Designing a minibinder for a DUF7674 protein

The starting design is a 72-residue minibinder modelled with its helix lying against a DUF7674 domain-containing protein from Pirellulaceae.

Target sequence: MTFRTAFLDWARDAFPELEVEFLGASAENRLYSAFLAFRNHTQVAIDNQDSRRVEELFGMADRVLVCSYPEMRSLFHVVYVEDLKFHDERTKRSWALKLLSPSLRLERERSLPGLPCDET

Starting design: RVLLDGDEIVGVDKDGNEAILRPRIVEDDGVYTLTIAASGEGLRDATSTYKMTRKAVALFMLAVANYRRAKQ

Co-folded model of the target and the binder:
Amino acid sequence: MTFRTAFLDWARDAFPELEVEFLGASAENRLYSAFLAFRNHTQVAIDNQDSRRVEELFGMADRVLVCSYPEMRSLFHVVYVEDLKFHDERTKRSWALKLLSPSLRLERERSLPGLPCDET
Amino acid sequence: RVLLDGDEIVGVDKDGNEAILRPRIVEDDGVYTLTIAASGEGLRDATSTYKMTRKAVALFMLAVANYRRAKQ
């Protein structure tokens, strides 16, 4: 079993909306939908000040970064990492930034775009 | 700069004819462009060009990578 398959299985259990999204979808479209659901759920947890949930979700995000092959990691970068919002100009605090894993922090700080060819 | 080049994808046109698709993705000043050169037996060579989002580029490159693995 590949990590991609294991991740898609995890995501289907973790994010109920994916049951419908996965019907008839290619593996690539399932992965896109899973990363989008992952981002949306992480953003809700950030917005709700749910630090325990954010830590759990960032733990899985770290596994995705470590275990994904390059093109999967690049899709994750542009769908999940790039689109997470940590700044609220009205509150002046980005508490969730303190919860980023080392790998996730490094990925967020990489030059844009995080596409496979950028590694040269 | 070039993000994708050198892959050949076997496709079938609307009439059932086999075609070879050669995608190329270039980024210039934050603009991503996909060019697909199509050729095949009895077909006139054709080129299609599409402006792409960053997400579309990442998804397309993933699909090409999966195609590459499936050929092995």

The binder's Arg54 and Lys55 form salt bridges with target Glu82 and Asp83. Further along its helix, Ala58 and Leu59 meet target Leu75, Leu62 lies against target Glu28, Tyr69 and Glu71, and Asn66 hydrogen-bonds to target Arg4, Glu28 and Tyr69.

All structures and outcomes here are computed predictions, untested by experiment. Each step mutates the best design so far, called the reference, and is compared with it. Residues belong to the binder unless marked as the target's.

1. What does glutamate in place of Arg44 do? Predicted binding is about the same. Neither side chain at this loop position keeps contact with the target, which probably explains why reversing the charge matters so little. The reference stands.

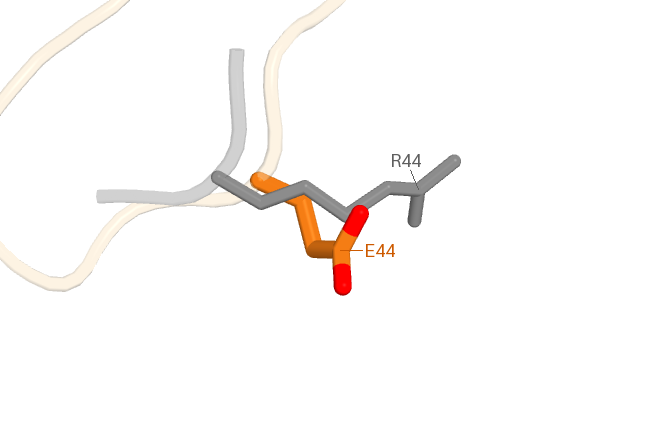
Glutamate (orange) in place of Arg44 (gray), with no target residue, blue in other close-ups, near enough to draw. Here and below, any dashes link polar atoms that lie close in one sampled model; the text follows the consensus of the predictions, so the two can differ.

2. What follows from valine in place of Tyr32 and glutamine in place of Asn66? The variant is predicted to bind more weakly and is dropped. Strand position 32 trades target Pro113 for target Pro116, and Arg54 also loses target Pro113. The longer Gln66 keeps hydrogen bonds to target Arg4 and Tyr69 but loses the one to target Glu28. Either mutation could be responsible.

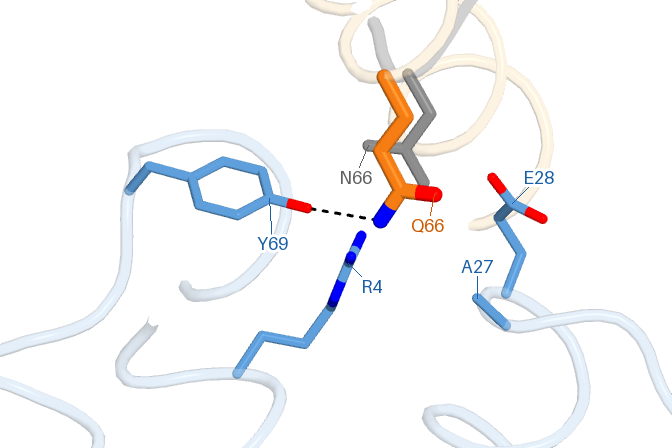
Glutamine in place of Asn66, with target Arg4, Ala27, Glu28 and Tyr69.

3. How do lysines in place of Leu62 and Ala65 fare? They are predicted to destabilize the complex greatly and are discarded. Both original helix residues touch target Glu71, but the variant cannot be placed reliably, so its contacts are unknown. Burying a charge at position 62 may be costly, even beside acidic residues.

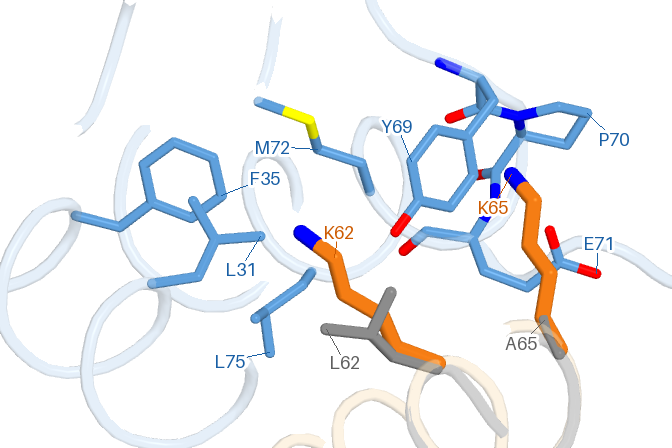
Lysines in place of Leu62 and Ala65, laid onto the reference pose, with target Leu31, Tyr69, Glu71 and Leu75.

4. What about aspartate in place of Asn66? This design is predicted to bind more tightly and becomes the reference. The hydrogen bond to target Arg4 becomes a salt bridge, the bond to target Tyr69 persists, and Leu59 gains contact with target Tyr32. The charge pairing apparently outweighs repulsion from nearby target Glu28.

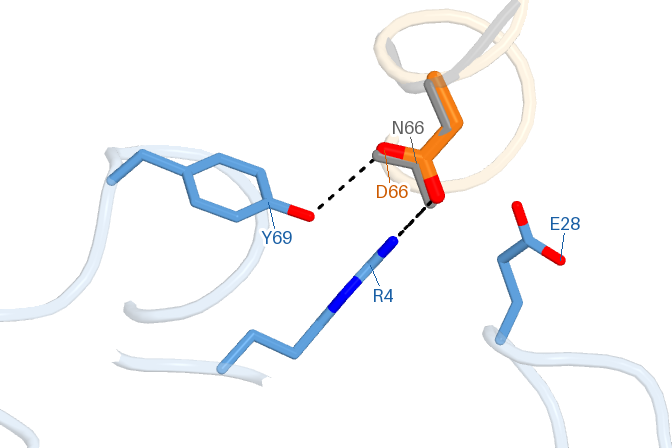
Aspartate in place of Asn66, with target Arg4, Glu28 and Tyr69.

5. Does lysine in place of Arg24 matter? Predicted binding hardly changes, so arginine stays. This strand position keeps its positive charge and has no lasting target contact either way.

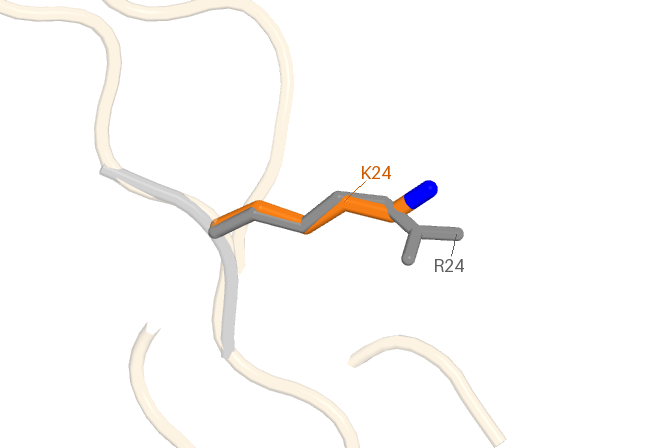
Lysine in place of Arg24, with no target residue in range.

6. What happens with asparagine in place of Leu3, aspartate in place of Leu59, phenylalanine in place of Ala65 and leucine in place of Arg69? The variant is predicted to bind far more weakly and is set aside. In the reference, Leu3 grazes the target from a strand, Leu59 meets target Glu28, Tyr32 and Leu75, Ala65 meets target Glu71, and Arg69 meets target Tyr69. No dependable new pose emerges. Aspartate seems ill suited to the partly nonpolar, partly acidic surroundings of position 59, but its effect is not isolated.

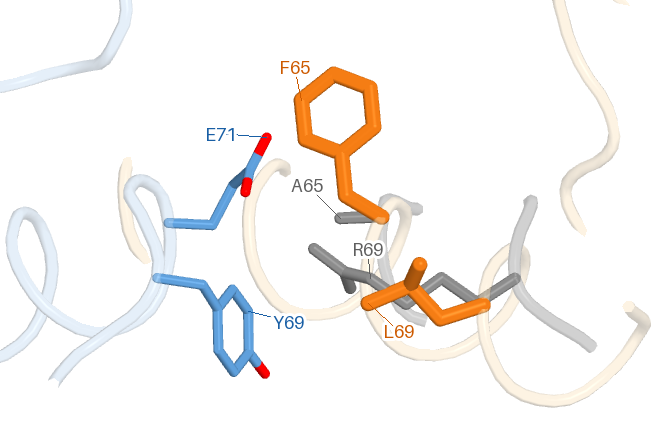
Phenylalanine in place of Ala65 and leucine in place of Arg69, laid onto the reference pose, with target Tyr69 and Glu71.

7. How does the design respond to aspartate in place of Ala46, valine in place of Thr53, phenylalanine in place of Leu59 and valine in place of Ala63? Predicted stability is about level, and none of these helix mutations is kept. Positions 46 and 53 make no steady contact, Phe59 trades target Leu75 for target Asn29, and position 63 still touches target Glu28. The pose shifts, bringing Asp7 and Glu8 to target Asn29, without net benefit.

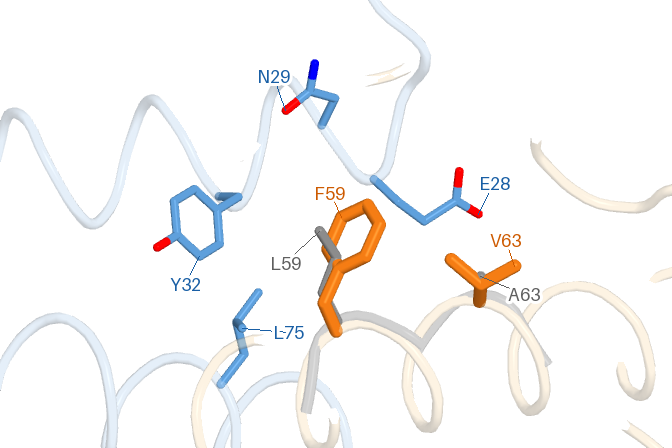
Phenylalanine in place of Leu59 and valine in place of Ala63, with target Glu28, Asn29, Tyr32 and Leu75.

8. What comes of glutamate in place of Gly6? The variant is predicted to bind about as tightly, so glycine remains. In this pose, neither strand residue engages the target consistently.

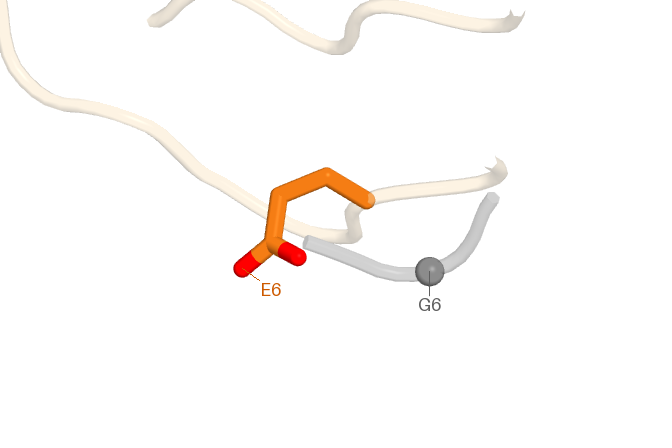
Glutamate in place of Gly6, with no target residue close enough to draw.

9. What is the effect of isoleucine in place of Leu62? It is predicted to destabilize the complex severely and is rejected. Leucine nestles against target Glu28, Tyr69 and Glu71, whereas the variant has no trustworthy pose. Both side chains are nonpolar and equal in size, so shape probably matters: isoleucine branches nearer the backbone and may fit the site or the helix poorly.

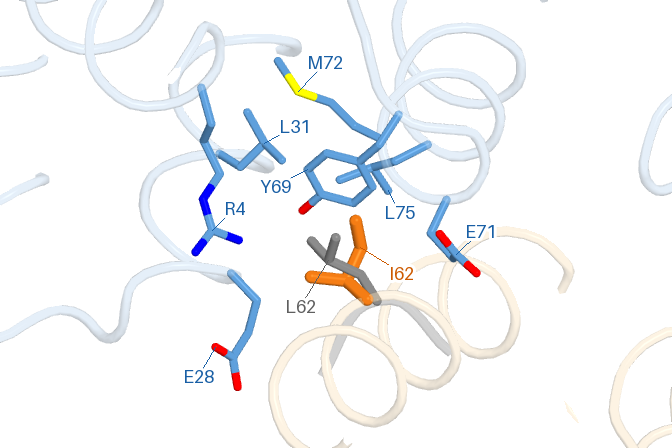
Isoleucine in place of Leu62, with target Glu28, Leu31, Tyr69 and Glu71.

10. What about tyrosine in place of Arg1, tryptophan in place of Tyr32, histidine in place of Leu62 and lysine in place of Arg69? This combination is predicted to bind much more weakly, and the reference holds. Beforehand, Arg1 brushes target Cys117, Tyr32 meets target Leu115, and Leu62 and Arg69 both touch target Tyr69. The new arrangement is too uncertain to read. Step 9 makes the loss of Leu62 a plausible cause, though the other mutations may contribute.

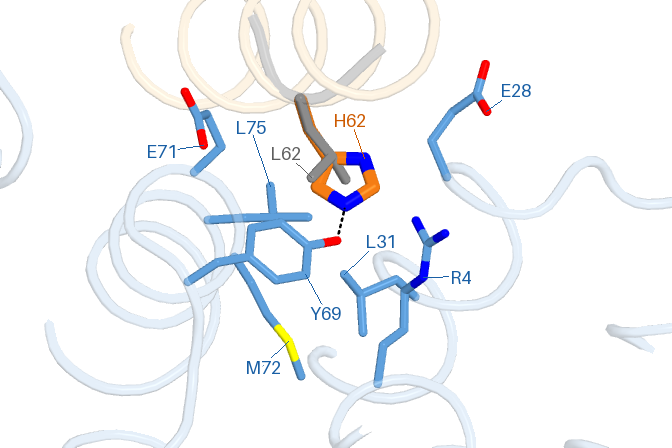
Histidine in place of Leu62, with target Glu28, Leu31, Tyr69 and Glu71.

11. What do phenylalanine in place of Leu59 and valine in place of Ala63 do by themselves? The pair is predicted to stabilize the complex and is carried forward. Phe59 adds target Asn29 while keeping leucine's contacts with target Glu28, Tyr32 and Leu75, and Val63, like alanine, rests on target Glu28. The larger side chains may fill the interface better, a benefit that the additional mutations of step 7 apparently offset.

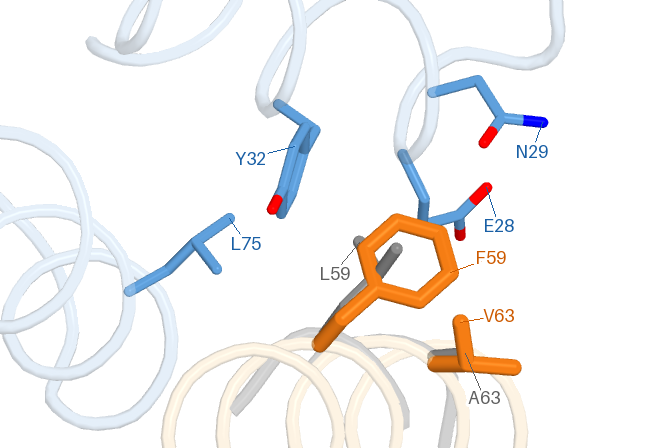
Phenylalanine in place of Leu59 and valine in place of Ala63, beside target Glu28, Asn29, Tyr32 and Leu75.

12. Do glutamate in place of Arg44 and valine in place of Thr53 make a difference? Modelled binding is essentially unchanged, and neither is retained. Both positions lack stable target contacts before and after.

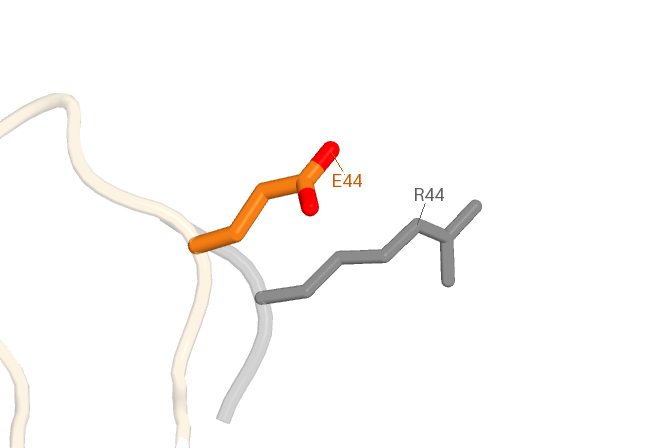
Glutamate in place of Arg44, with no target residue in range.

13. What results from arginine in place of Val2 and asparagine in place of Asp66? Together they are predicted to destabilize the complex and are dropped. Strand position 2, previously unengaged, gains a backbone hydrogen bond with target Asp118, while position 66 loses its salt bridge to target Arg4. Given step 4, that loss is the likelier cause.

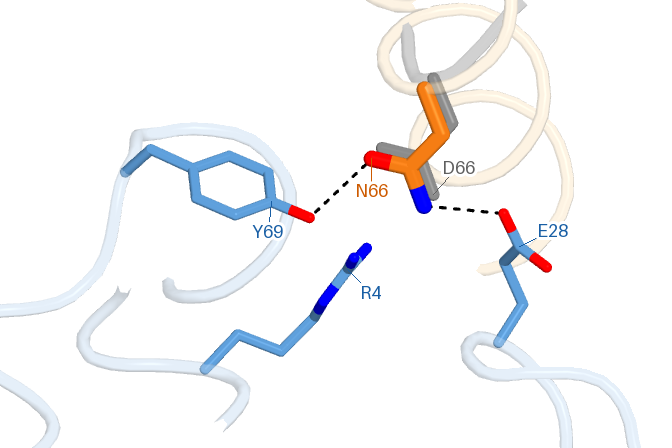
Asparagine in place of Asp66, with target Arg4, Glu28 and Tyr69.

14. How do leucine in place of Asp7, isoleucine in place of Thr35, valine in place of Thr53 and asparagine in place of Asp66 fare? The design is predicted to bind more tightly and becomes the reference. The pose shifts: Leu7 reaches target Tyr32, which aspartate did not, Ile9 joins it, and Asp5 makes a backbone hydrogen bond to target Asn29. Positions 35 and 53 stay unengaged. Asn66 hydrogen-bonds to target Glu28 and Tyr69, but the salt bridge to target Arg4 is lost, as are helix contacts with target Pro113 and Leu115. Nonpolar packing from the first strand plausibly compensates, although no single mutation can be credited.

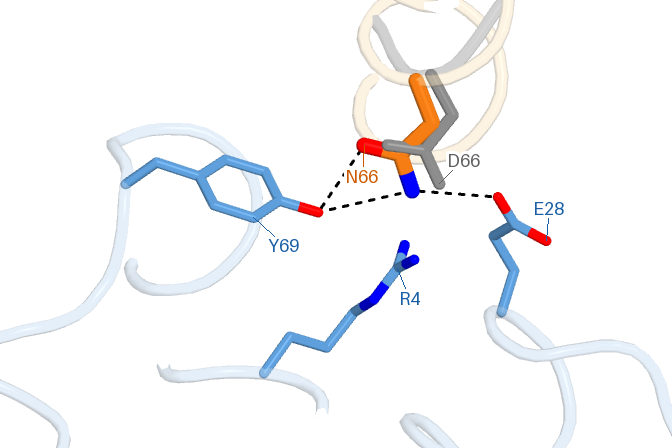
Asparagine in place of Asp66, beside target Arg4, Glu28 and Tyr69.

15. What does valine in place of Ile20 change? Very little in predicted binding, so isoleucine stays. Neither residue holds contact with the target from this second-strand position.

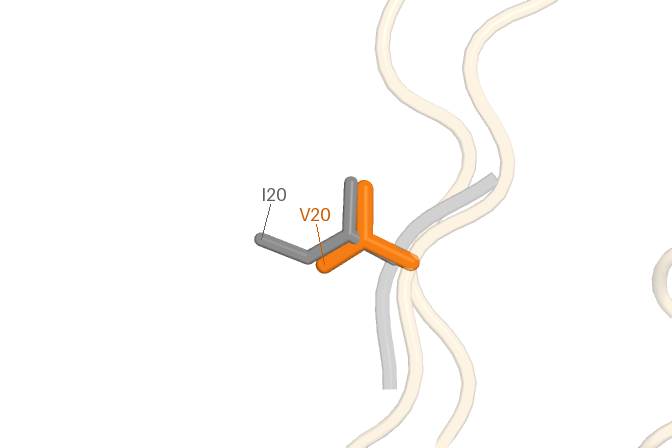
Valine in place of Ile20, with no target residue in range.

16. And glutamate in place of Ser39? The complex is predicted to be about equally stable, and the reference stands. Like serine, glutamate finds no steady target partner from this third-strand position.

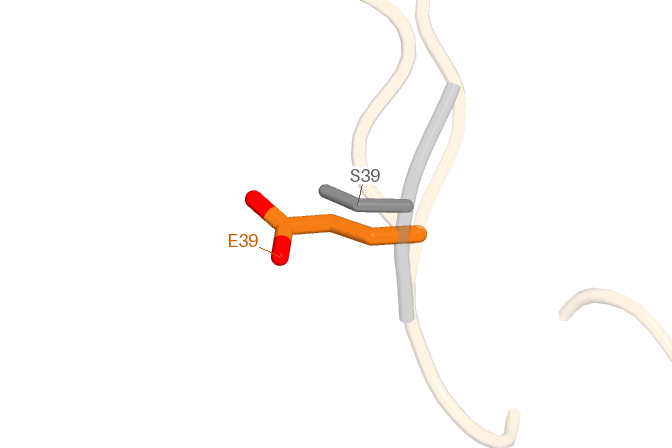
Glutamate in place of Ser39, with no target residue in range.

17. What does glutamate in place of Gly6 do in this reference? It is predicted to stabilize the complex and is kept. Glycine only skims target Asn29, whereas Glu6 makes a backbone hydrogen bond to it. Asp5 exchanges its own backbone bond for hydrogen bonds to target Ser26 and Asn29, though it nears the like charge of target Glu28. Leu4 loses target Glu28, and Phe59 loses target Tyr32. Glu6 forms no salt bridge, so it may act by adjusting the strand, whose closer approach since step 14 could explain the contrast with step 8.

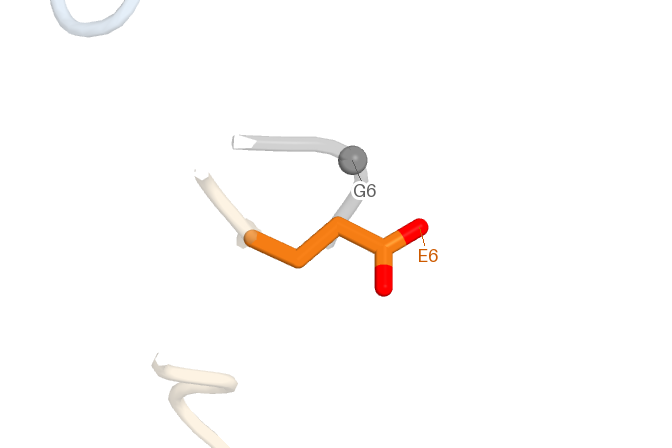
Glutamate in place of Gly6, with the old binder laid onto the new pose and no target residue close enough to draw.

18. What follows from histidine in place of Met61 and lysine in place of Ala65? The variant is predicted to bind more weakly and is not adopted. Helix position 61 only grazes target Glu71 either way. Lys65 adds a salt bridge to that glutamate, but Arg69 loses its own, suggesting that the two compete. This exchange does not fully explain the decline.

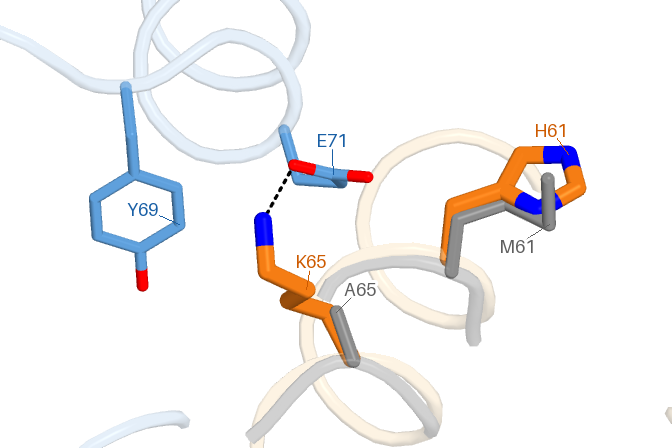
Histidine in place of Met61 and lysine in place of Ala65, with target Tyr69 and Glu71.

The best design comes from step 17 and is predicted to bind far more tightly than the start. It carries Glu6, Leu7, Ile35, Val53, Phe59 and Val63, with position 66 back to asparagine.

Final design: RVLLDELEIVGVDKDGNEAILRPRIVEDDGVYTLIIAASGEGLRDATSTYKMVRKAVAFFMLVVANYRRAKQ

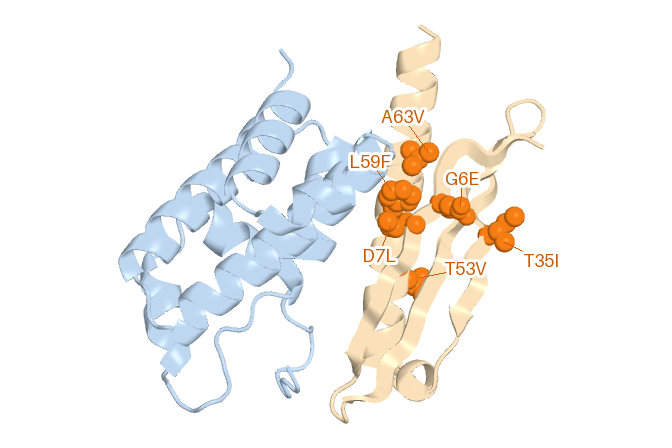
The final complex, with the target pale blue, the binder pale orange and side chains that differ from the start as orange spheres.

For this target, the predictions favor a helix with a nonpolar center: Ala58 on target Leu75, the Phe59 and Val63 pair on target Glu28, and Leu62 among target Glu28, Leu31, Tyr69 and Glu71. Positive side chains at 54, 55 and 69 flank it, pairing with target Glu82, Asp83 and Glu71 respectively. Position 66 suits a short polar residue that bonds to target Tyr69, with aspartate preferred in the earlier pose and asparagine present in the final one. The first strand extends the interface through nonpolar Leu7 and Ile9 on target Tyr32 and hydrogen bonds from Asp5 and Glu6 to target Asn29.

The predictions argue against replacing Leu62, even with isoleucine. Aspartate at 59 and large side chains at 65 also look unfavorable, though they appear only alongside other mutations. Mutations away from the interface offer little on their own, but a position that is neutral in one pose can matter in another.